# Mutating a minibinder against a pyrophosphokinase

The target was 2-amino-4-hydroxy-6-hydroxymethyldihydropteridine pyrophosphokinase from Parvularculaceae.

Target sequence: MILVGMGSNLPFCGMEPPSVLQFALDAIARTVDVSAVSRLYRAPSWPDPSLPPYANAVAMVTTQKSPQALLAALRRIENAFSRRRTDPNAPRTLDLDLLVYGEQIMQGDTKEALKLPHPGIAERDFVLAPICDIAPDWRHPLSGCRADDLLSGLQPVSALPMEEFHLTLGPRTARQPTLWRD

Starting binder: HPLTIREMFEKVKKEVLKKAKKLGISKEDVAIVEFVYENAAKLVPYFTEDTVEVFYDMLMGFVEKKAKEQQ

Predicted starting complex, target first:
């Protein structure tokens, strides 16, 4: 089981955050197989709730990429939406996180190192609620706790489903070489 | 031979719209592709080759998904 977190709280290229996530999902699906996607959730920005609220979702993917290779592919997509480099504290237009990669536990010894499971999962309703849509029986490999039990412990829950927008999955498409590379 | 970033991004538009026409994508969905492309074109000076490749994947992924939804 491999879970990817998605978040956006700023428009990009005329797309509002729900559409930003849909286009990001379409890009992900050309890189790896996407087997499931959660509902979209609206959540307050953290730590500063005065910033625009987030649209959040989780995707379940299947790939032969290593955890590091998958993270690199997600970072390439994320960076394409992060065109503004003038203010490192500016809200990001797209956040992609590798949340879970099977039963793997990776602690990392640097701040850039990949950590698995993602260290914030157990404390974030905007991650756990979408996880519960597609994998309610997922168990945190360190605590053994189910996703739905972890979510129950986070009261009050501020992440709410967005009923007016639904993420859709496209065809499973192998990525083709680009015309300028072959 | 190597293309400039701008030339690569122009190829993205051409190839995505060619695919959209071949697959019979609705005029509304073609307009979405053109809208996203036109907004992104303002950012080309900040693009790398990887950025252009991601835009190709996003727009092509959208077109392919819309074609499946019409079938």
């Amino acid at each position: 089981m491999i879970l990817v977190g998605m978040g956006s709280n700023l428009p990009f290229c005329g797309m509002e955050p729900p559409s930003v996530l849909q286009f990001a999902l379409d890009a992900i699906a050309r890189t790896v197989d996407v087997s499931a996607v959660s509902r979209l959730y609206r959540a307050p920005s953290w730590p500063d709730p005065s910033l625009p609220p987030y649209a959040n979702a989780v995707a379940m993917v299947t790939t032969q990429k290593s955890p590091q290779a998958l993270l690199a592919a997600l970072r390439r997509i994320e960076n394409a939406f992060s065109r503004r480099r003038t203010d490192p504290n500016a809200p990001r237009t797209l956040d992609l996180d590798l949340l879970v990669y099977g039963e793997q536990i990776m602690q990392g010894d640097t701040k850039e190192a990949l950590k698995l499971p993602h260290p914030g999962i157990a404390e974030r309703d905007f991650v756990l609620a979408p996880i519960c849509d597609i994998a309610p029986d997922w168990r945190h490999p360190l605590s053994g706790c189910r996703a739905d039990d972890l979510l129950s412990g986070l009261q009050p829950v501020s992440a709410l489903p967005m009923e007016e927008f639904h993420l859709t999955l496209g065809p499973r498409t192998a990525r083709q070489p680009t015309l300028w590379r072959d | 031979h190597p293309l400039t970033i701008r030339e690569m991004f122009e190829k993205v538009k051409k190839e995505v719209l060619k695919k959209a026409k071949k697959l019979g994508i609705s005029k509304e969905d073609v307009a979405i592709v053109e809208f996203v492309y036109e907004n992104a074109a303002k950012l080309v000076p900040y693009f790398t080759e990887d950025t252009v490749e991601v835009f190709y994947d996003m727009l092509m992924g959208f077109v392919e998904k819309k074609a499946k939804e019409q079938q």

All structures and binding outcomes here were computed, with no affinity measurements behind them.

## 1. Positions 8 and 52

Mutating the binder's methionine 8 to aspartate and valine 52 to alanine gave a large predicted loss. Both original side chains had packed against the target's Trp180, and the variant could not be placed reliably. A charge beside the indole ring and a smaller hydrophobic neighbour could each have weakened that patch.

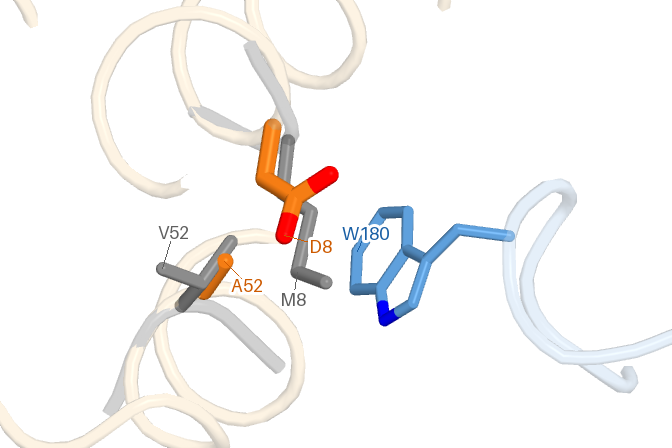
Methionine 8 to aspartate and valine 52 to alanine, overlaid on the earlier pose near Trp180, with old side chains gray, new ones orange and target residues blue. Only one of the repeated predictions is pictured each time, with dashes for its possible hydrogen bonds; the text follows the consensus of the predictions, so the two can differ.

## 2. Positions 15, 57 and 64

Glutamate 15 to threonine, aspartate 57 to glutamate and glutamate 64 to isoleucine together produced a large predicted loss. No dependable binding pose emerged. In the incumbent, still the starting design, Glu15 lay against the target's Leu179, while Asp57 and Glu64 both formed salt bridges to its Arg30. Lengthening one acid and removing the other may have spoiled that pairing.

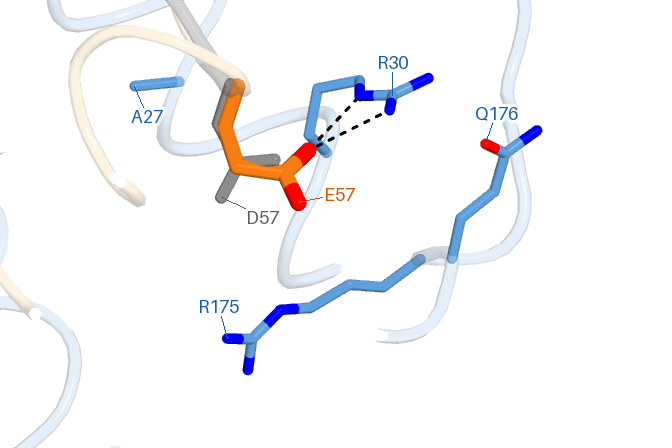
Aspartate 57 to glutamate, with the target's Ala27, Arg30, Arg175 and Gln176.

## 3. Positions 8, 46 and 60

The next variant combined methionine 8 to threonine, tyrosine 46 to valine and methionine 60 to leucine, for a large predicted loss. Its placement was uncertain. Met8 had rested on the target's Trp180 and Met60 on its Arg30, whereas Tyr46 only grazed its Arg85. Short, polar threonine may have covered the tryptophan poorly, but the three effects could not be separated.

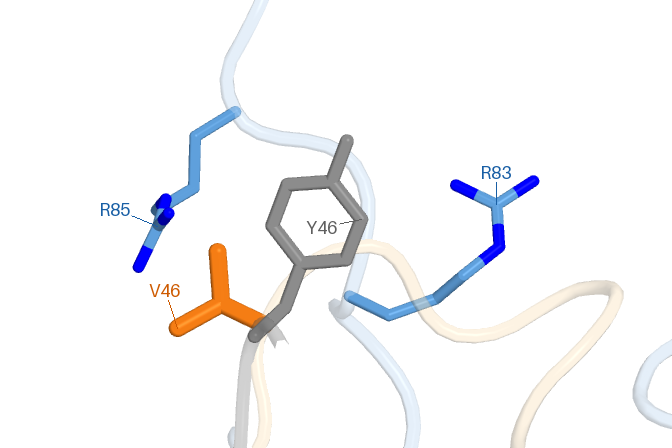
Tyrosine 46 to valine, superimposed on the earlier pose beside the target's Arg83 and Arg85.

## 4. Positions 8, 12 and 55

Changing methionine 8 to leucine, valine 12 to leucine and phenylalanine 55 to tyrosine led to a large predicted loss. The model found no convincing complex. Met8 and Val12 had shared the target's Trp180, and Phe55 had met its Phe12 and Cys13. Even conservative swaps alter shape or add a hydroxyl, which these nonpolar contacts may not have tolerated.

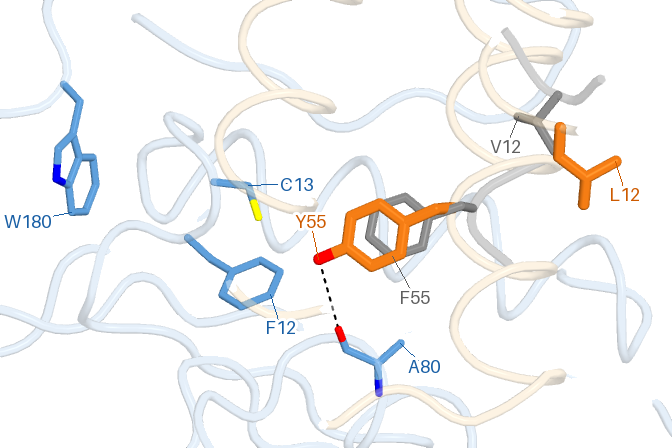
Phenylalanine 55 to tyrosine and valine 12 to leucine, with the target's Phe12, Cys13, Ala80 and Trp180.

## 5. Positions 3, 60 and 62

With leucine 3 to phenylalanine, methionine 60 to arginine and phenylalanine 62 to leucine, the predicted loss was large. The binding mode was unresolved. Leu3 had only brushed the target's Trp180, but Met60 had packed on its Arg30 and Phe62 on its Phe23. Facing arginine with arginine and giving up an aromatic contact were both plausible costs.

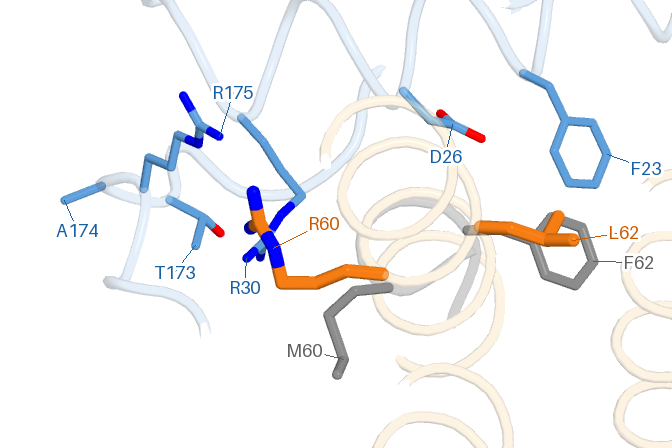
Methionine 60 to arginine and phenylalanine 62 to leucine, laid onto the earlier pose with the target's Phe23, Asp26, Arg30 and Thr173 to Arg175.

## 6. Position 64

On its own, glutamate 64 to threonine brought a predicted loss. Glu64 had made a salt bridge to the target's Arg30 and a hydrogen bond to its Thr173, and the variant had no trustworthy pose. Threonine, like the isoleucine in variant 2, is uncharged and β-branched, so the site probably favored a long acidic side chain.

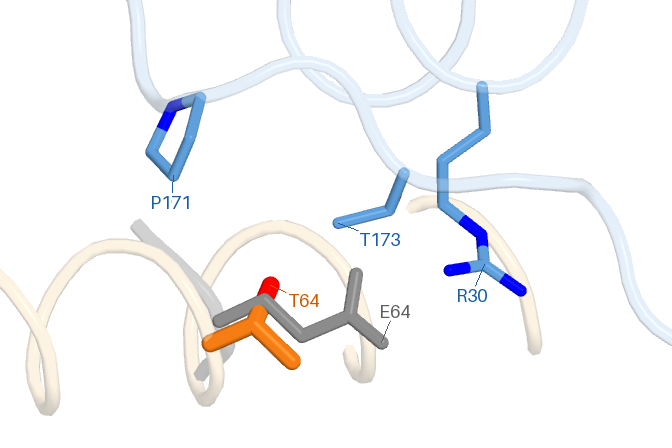
Glutamate 64 to threonine, with the target's Arg30, Pro171 and Thr173.

## 7. Position 50

Aspartate 50 to glutamate yielded a predicted gain and became the incumbent. Asp50 had formed salt bridges to the target's Arg76 and Arg181, whereas Glu50 only packed against Arg76. Elsewhere, the binder's Lys11 picked up a hydrogen bond to the backbone of the target's Leu179. That may have helped, but the contacts did not clearly explain the result.

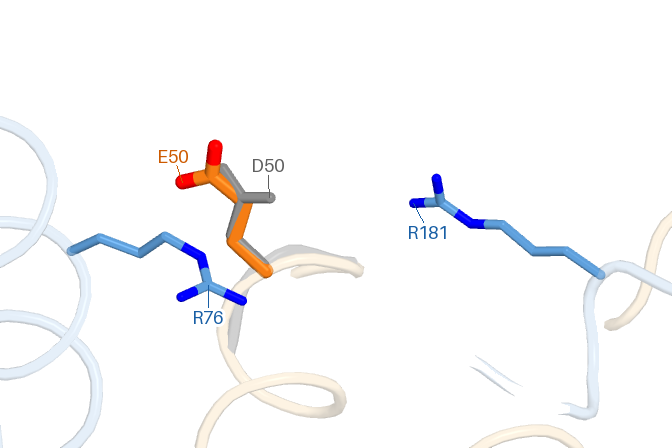
Aspartate 50 to glutamate, with the target's Arg76 and Arg181.

## 8. Positions 49 and 62

Pairing glutamate 49 to lysine with phenylalanine 62 to tryptophan caused a large predicted loss. Glu49's salt bridge to the target's Arg181 disappeared, and Lys49 made only glancing contact with its Trp180. Trp62 still met the target's Phe23, but the binder's Lys11 lost hold of Leu179 and its Leu3 left Trp180. Charge reversal near an arginine was a likely cause, though the bulkier ring could have contributed.

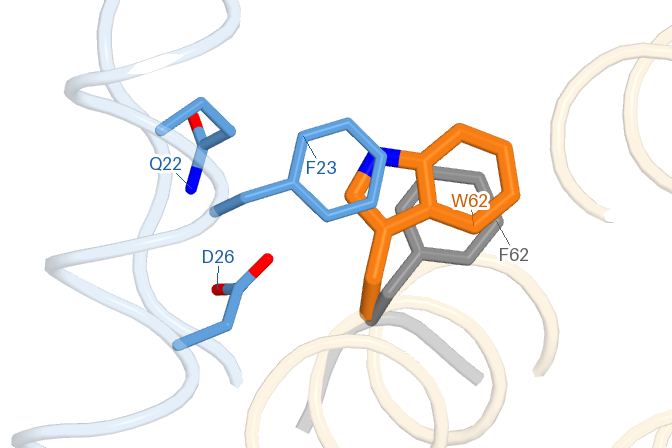
Phenylalanine 62 to tryptophan, with the target's Gln22, Phe23 and Asp26.

## 9. Positions 51 and 68

Threonine 51 to isoleucine and lysine 68 to tyrosine delivered a large predicted gain, and both were carried forward. Ile51 kept the contact with the target's Ala80 using a fully nonpolar side chain. Lys68 had touched only the target's Pro171, while Tyr68 covered Gly170 too, as suits a flat ring against a glycine-proline loop. Either mutation could have driven the gain, which came despite the binder's Glu50 leaving Arg76 and its Lys65 losing a salt bridge to Asp26.

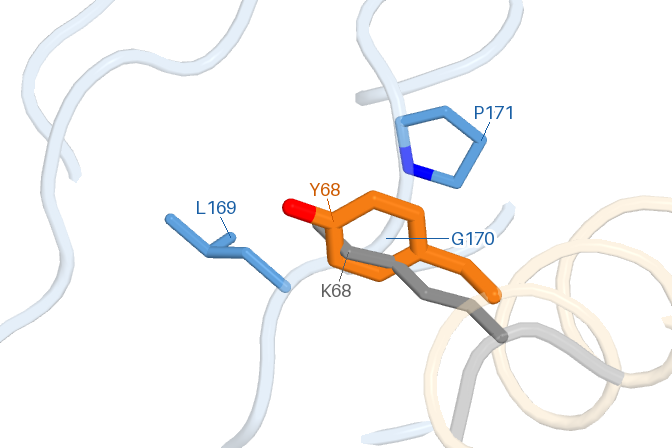
Lysine 68 to tyrosine, with the target's Leu169, Gly170 and Pro171.

## 10. Position 60

A large predicted loss followed from methionine 60 to proline. Met60 had lain against the target's Arg30, and the variant lacked a credible pose. Proline cannot donate a backbone hydrogen bond, so it probably distorted the third helix, which carried most of the interface.

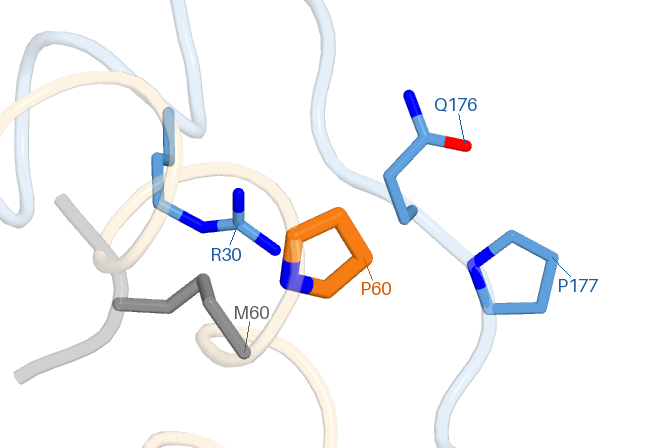
Methionine 60 to proline, overlaid on the earlier pose with the target's Arg30, Gln176 and Pro177.

## 11. Positions 51 and 53

Isoleucine 51 to methionine plus glutamate 53 to leucine came out as a large predicted loss. Met51 still reached the target's Ala80. Leu53 stayed on the target's Trp180 but gave up Glu53's packing on Thr178 and its salt bridges to Arg76, Arg175 and Arg181. Removing the acid from that basic cluster was the likelier cause, although it was not tested alone.

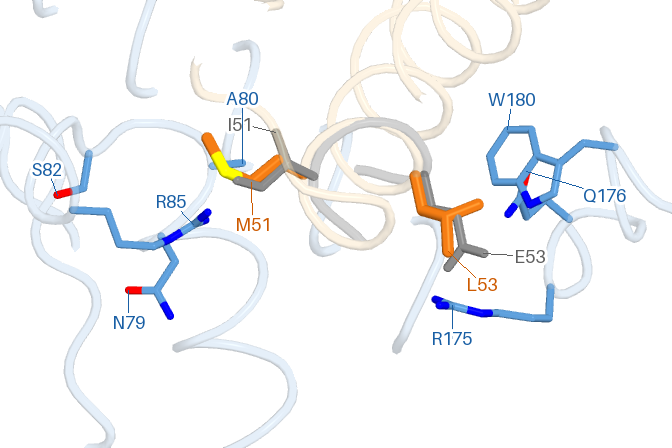
Glutamate 53 to leucine and isoleucine 51 to methionine, with target residues including Ala80, Arg175 and Trp180.

## 12. Position 56

Switching tyrosine 56 to glutamate resulted in a large predicted loss. Tyr56 had only skimmed the target's Arg30, yet the variant could not be positioned with confidence. So light a contact did not explain the outcome. The ring may have supported the binder's fold or neighbouring interface residues.

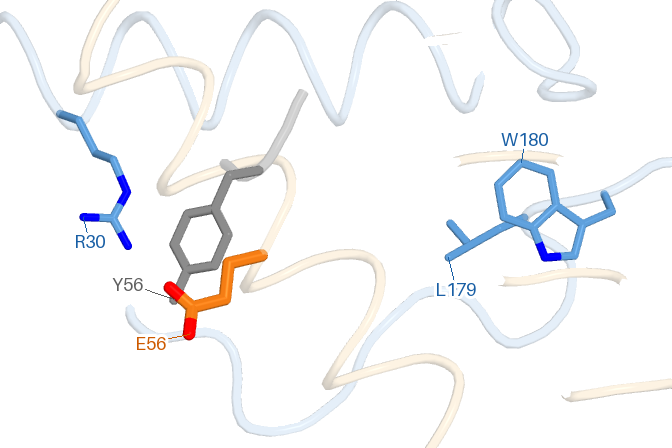
Tyrosine 56 to glutamate, with the target's Arg30, Leu179 and Trp180.

## 13. Positions 8, 11 and 53

Methionine 8 to tryptophan, lysine 11 to asparagine and glutamate 53 to lysine added up to a large predicted loss. No reliable complex was obtained. Met8 had packed on the target's Trp180, Lys11 had bonded to its Leu179 backbone, and Glu53 had paired with its arginine cluster. Lysine there would be repelled, consistent with variant 11, but crowding at position 8 or shorter reach at 11 could also have mattered.

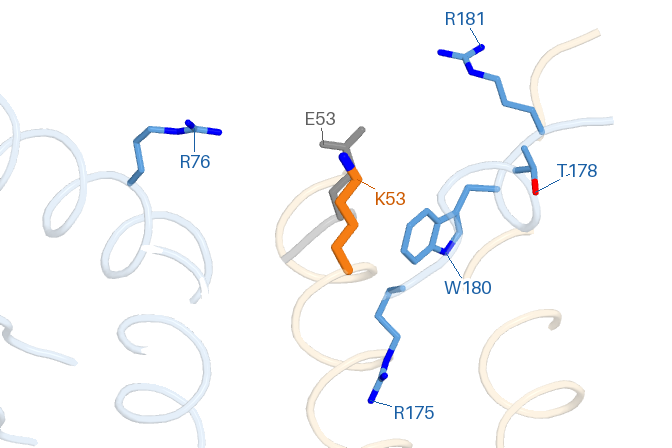
Glutamate 53 to lysine, with the target's Arg76, Arg175, Thr178, Trp180 and Arg181.

## 14. Position 55

For phenylalanine 55 to tryptophan, the result was a large predicted loss. Trp55 kept the target's Phe12 and Cys13 and also reached its Met15 and Phe23. However, the binder lost Glu15's packing on Leu179, Glu53's salt bridge to Arg175 and Lys65's hydrogen bond to Thr168. Together with the tyrosine in variant 4, this suggested that larger rings fitted poorly here, perhaps shifting the whole binder.

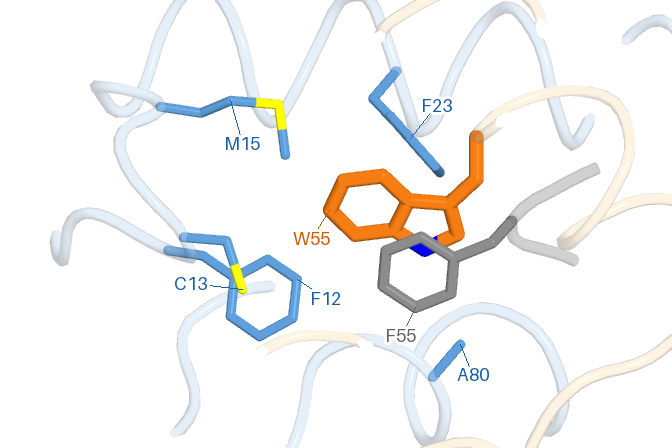
Phenylalanine 55 to tryptophan, with the target's Phe12, Cys13, Met15, Phe23 and Ala80.

## 15. Positions 23, 40 and 65

Leucine 23 to lysine, alanine 40 to glycine and lysine 65 to arginine made a predicted gain, and all three were kept. Binder position 23 had no consistent target contact before or after, and position 40 remained at the fringe of the target's Cys13. Arg65 retained lysine's contacts with the target's Gln22, Asp26 and Thr168 to Gly170, and restored the Asp26 salt bridge. Its guanidinium suits a carboxylate, making it a plausible but unproven source of the gain. Meanwhile, the binder's Lys11 left Leu179 and bonded to the Trp180 backbone.

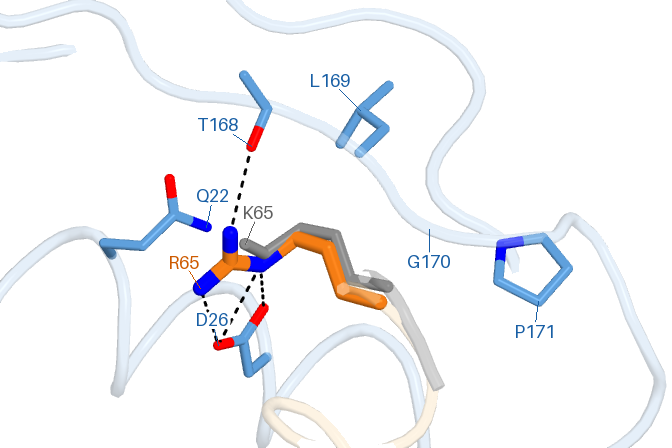
Lysine 65 to arginine, with the target's Gln22, Asp26 and Thr168 to Pro171.

## The resulting design

Variant 15 was the best overall, with a confidently modelled interface and a large predicted gain over the start. It carried Lys23, Gly40, Glu50, Ile51, Arg65 and Tyr68.

Final binder: HPLTIREMFEKVKKEVLKKAKKKGISKEDVAIVEFVYENGAKLVPYFTEEIVEVFYDMLMGFVERKAYEQQ

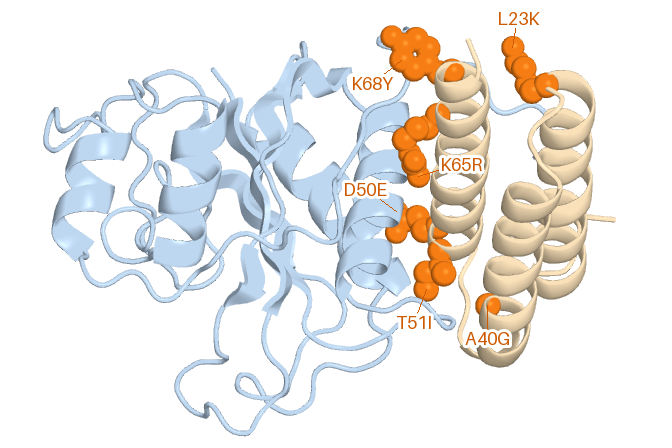
The final complex, with the target pale blue, the binder pale orange and side chains that differ from the start as orange spheres.

## What the target wants from a binder

The predictions favored nonpolar side chains on the target's hydrophobic patches. The binder's Met8, Val12, Val52 and, in the final model, Tyr56 surrounded Trp180. Its Ile51 and Val54 covered Ala80, Phe55 met Phe12 and Cys13, and Met58 and Phe62 packed on Phe23.

They also favored matched charges, with binder acids at 53 near the target's Arg181 and at 57 and 64 near its Arg30, plus glutamate over aspartate at 50. Arginine at binder position 65 suited the target's Asp26, and tyrosine at 68 suited its Gly170 and Pro171, though both arrived with other mutations.

The clearest things to avoid, from single mutations, were tryptophan at binder position 55, glutamate at 56, proline at 60 and threonine at 64. Combined mutations also argued, less directly, against replacing Met8 or placing lysine at 49 or 53, near the target's arginines.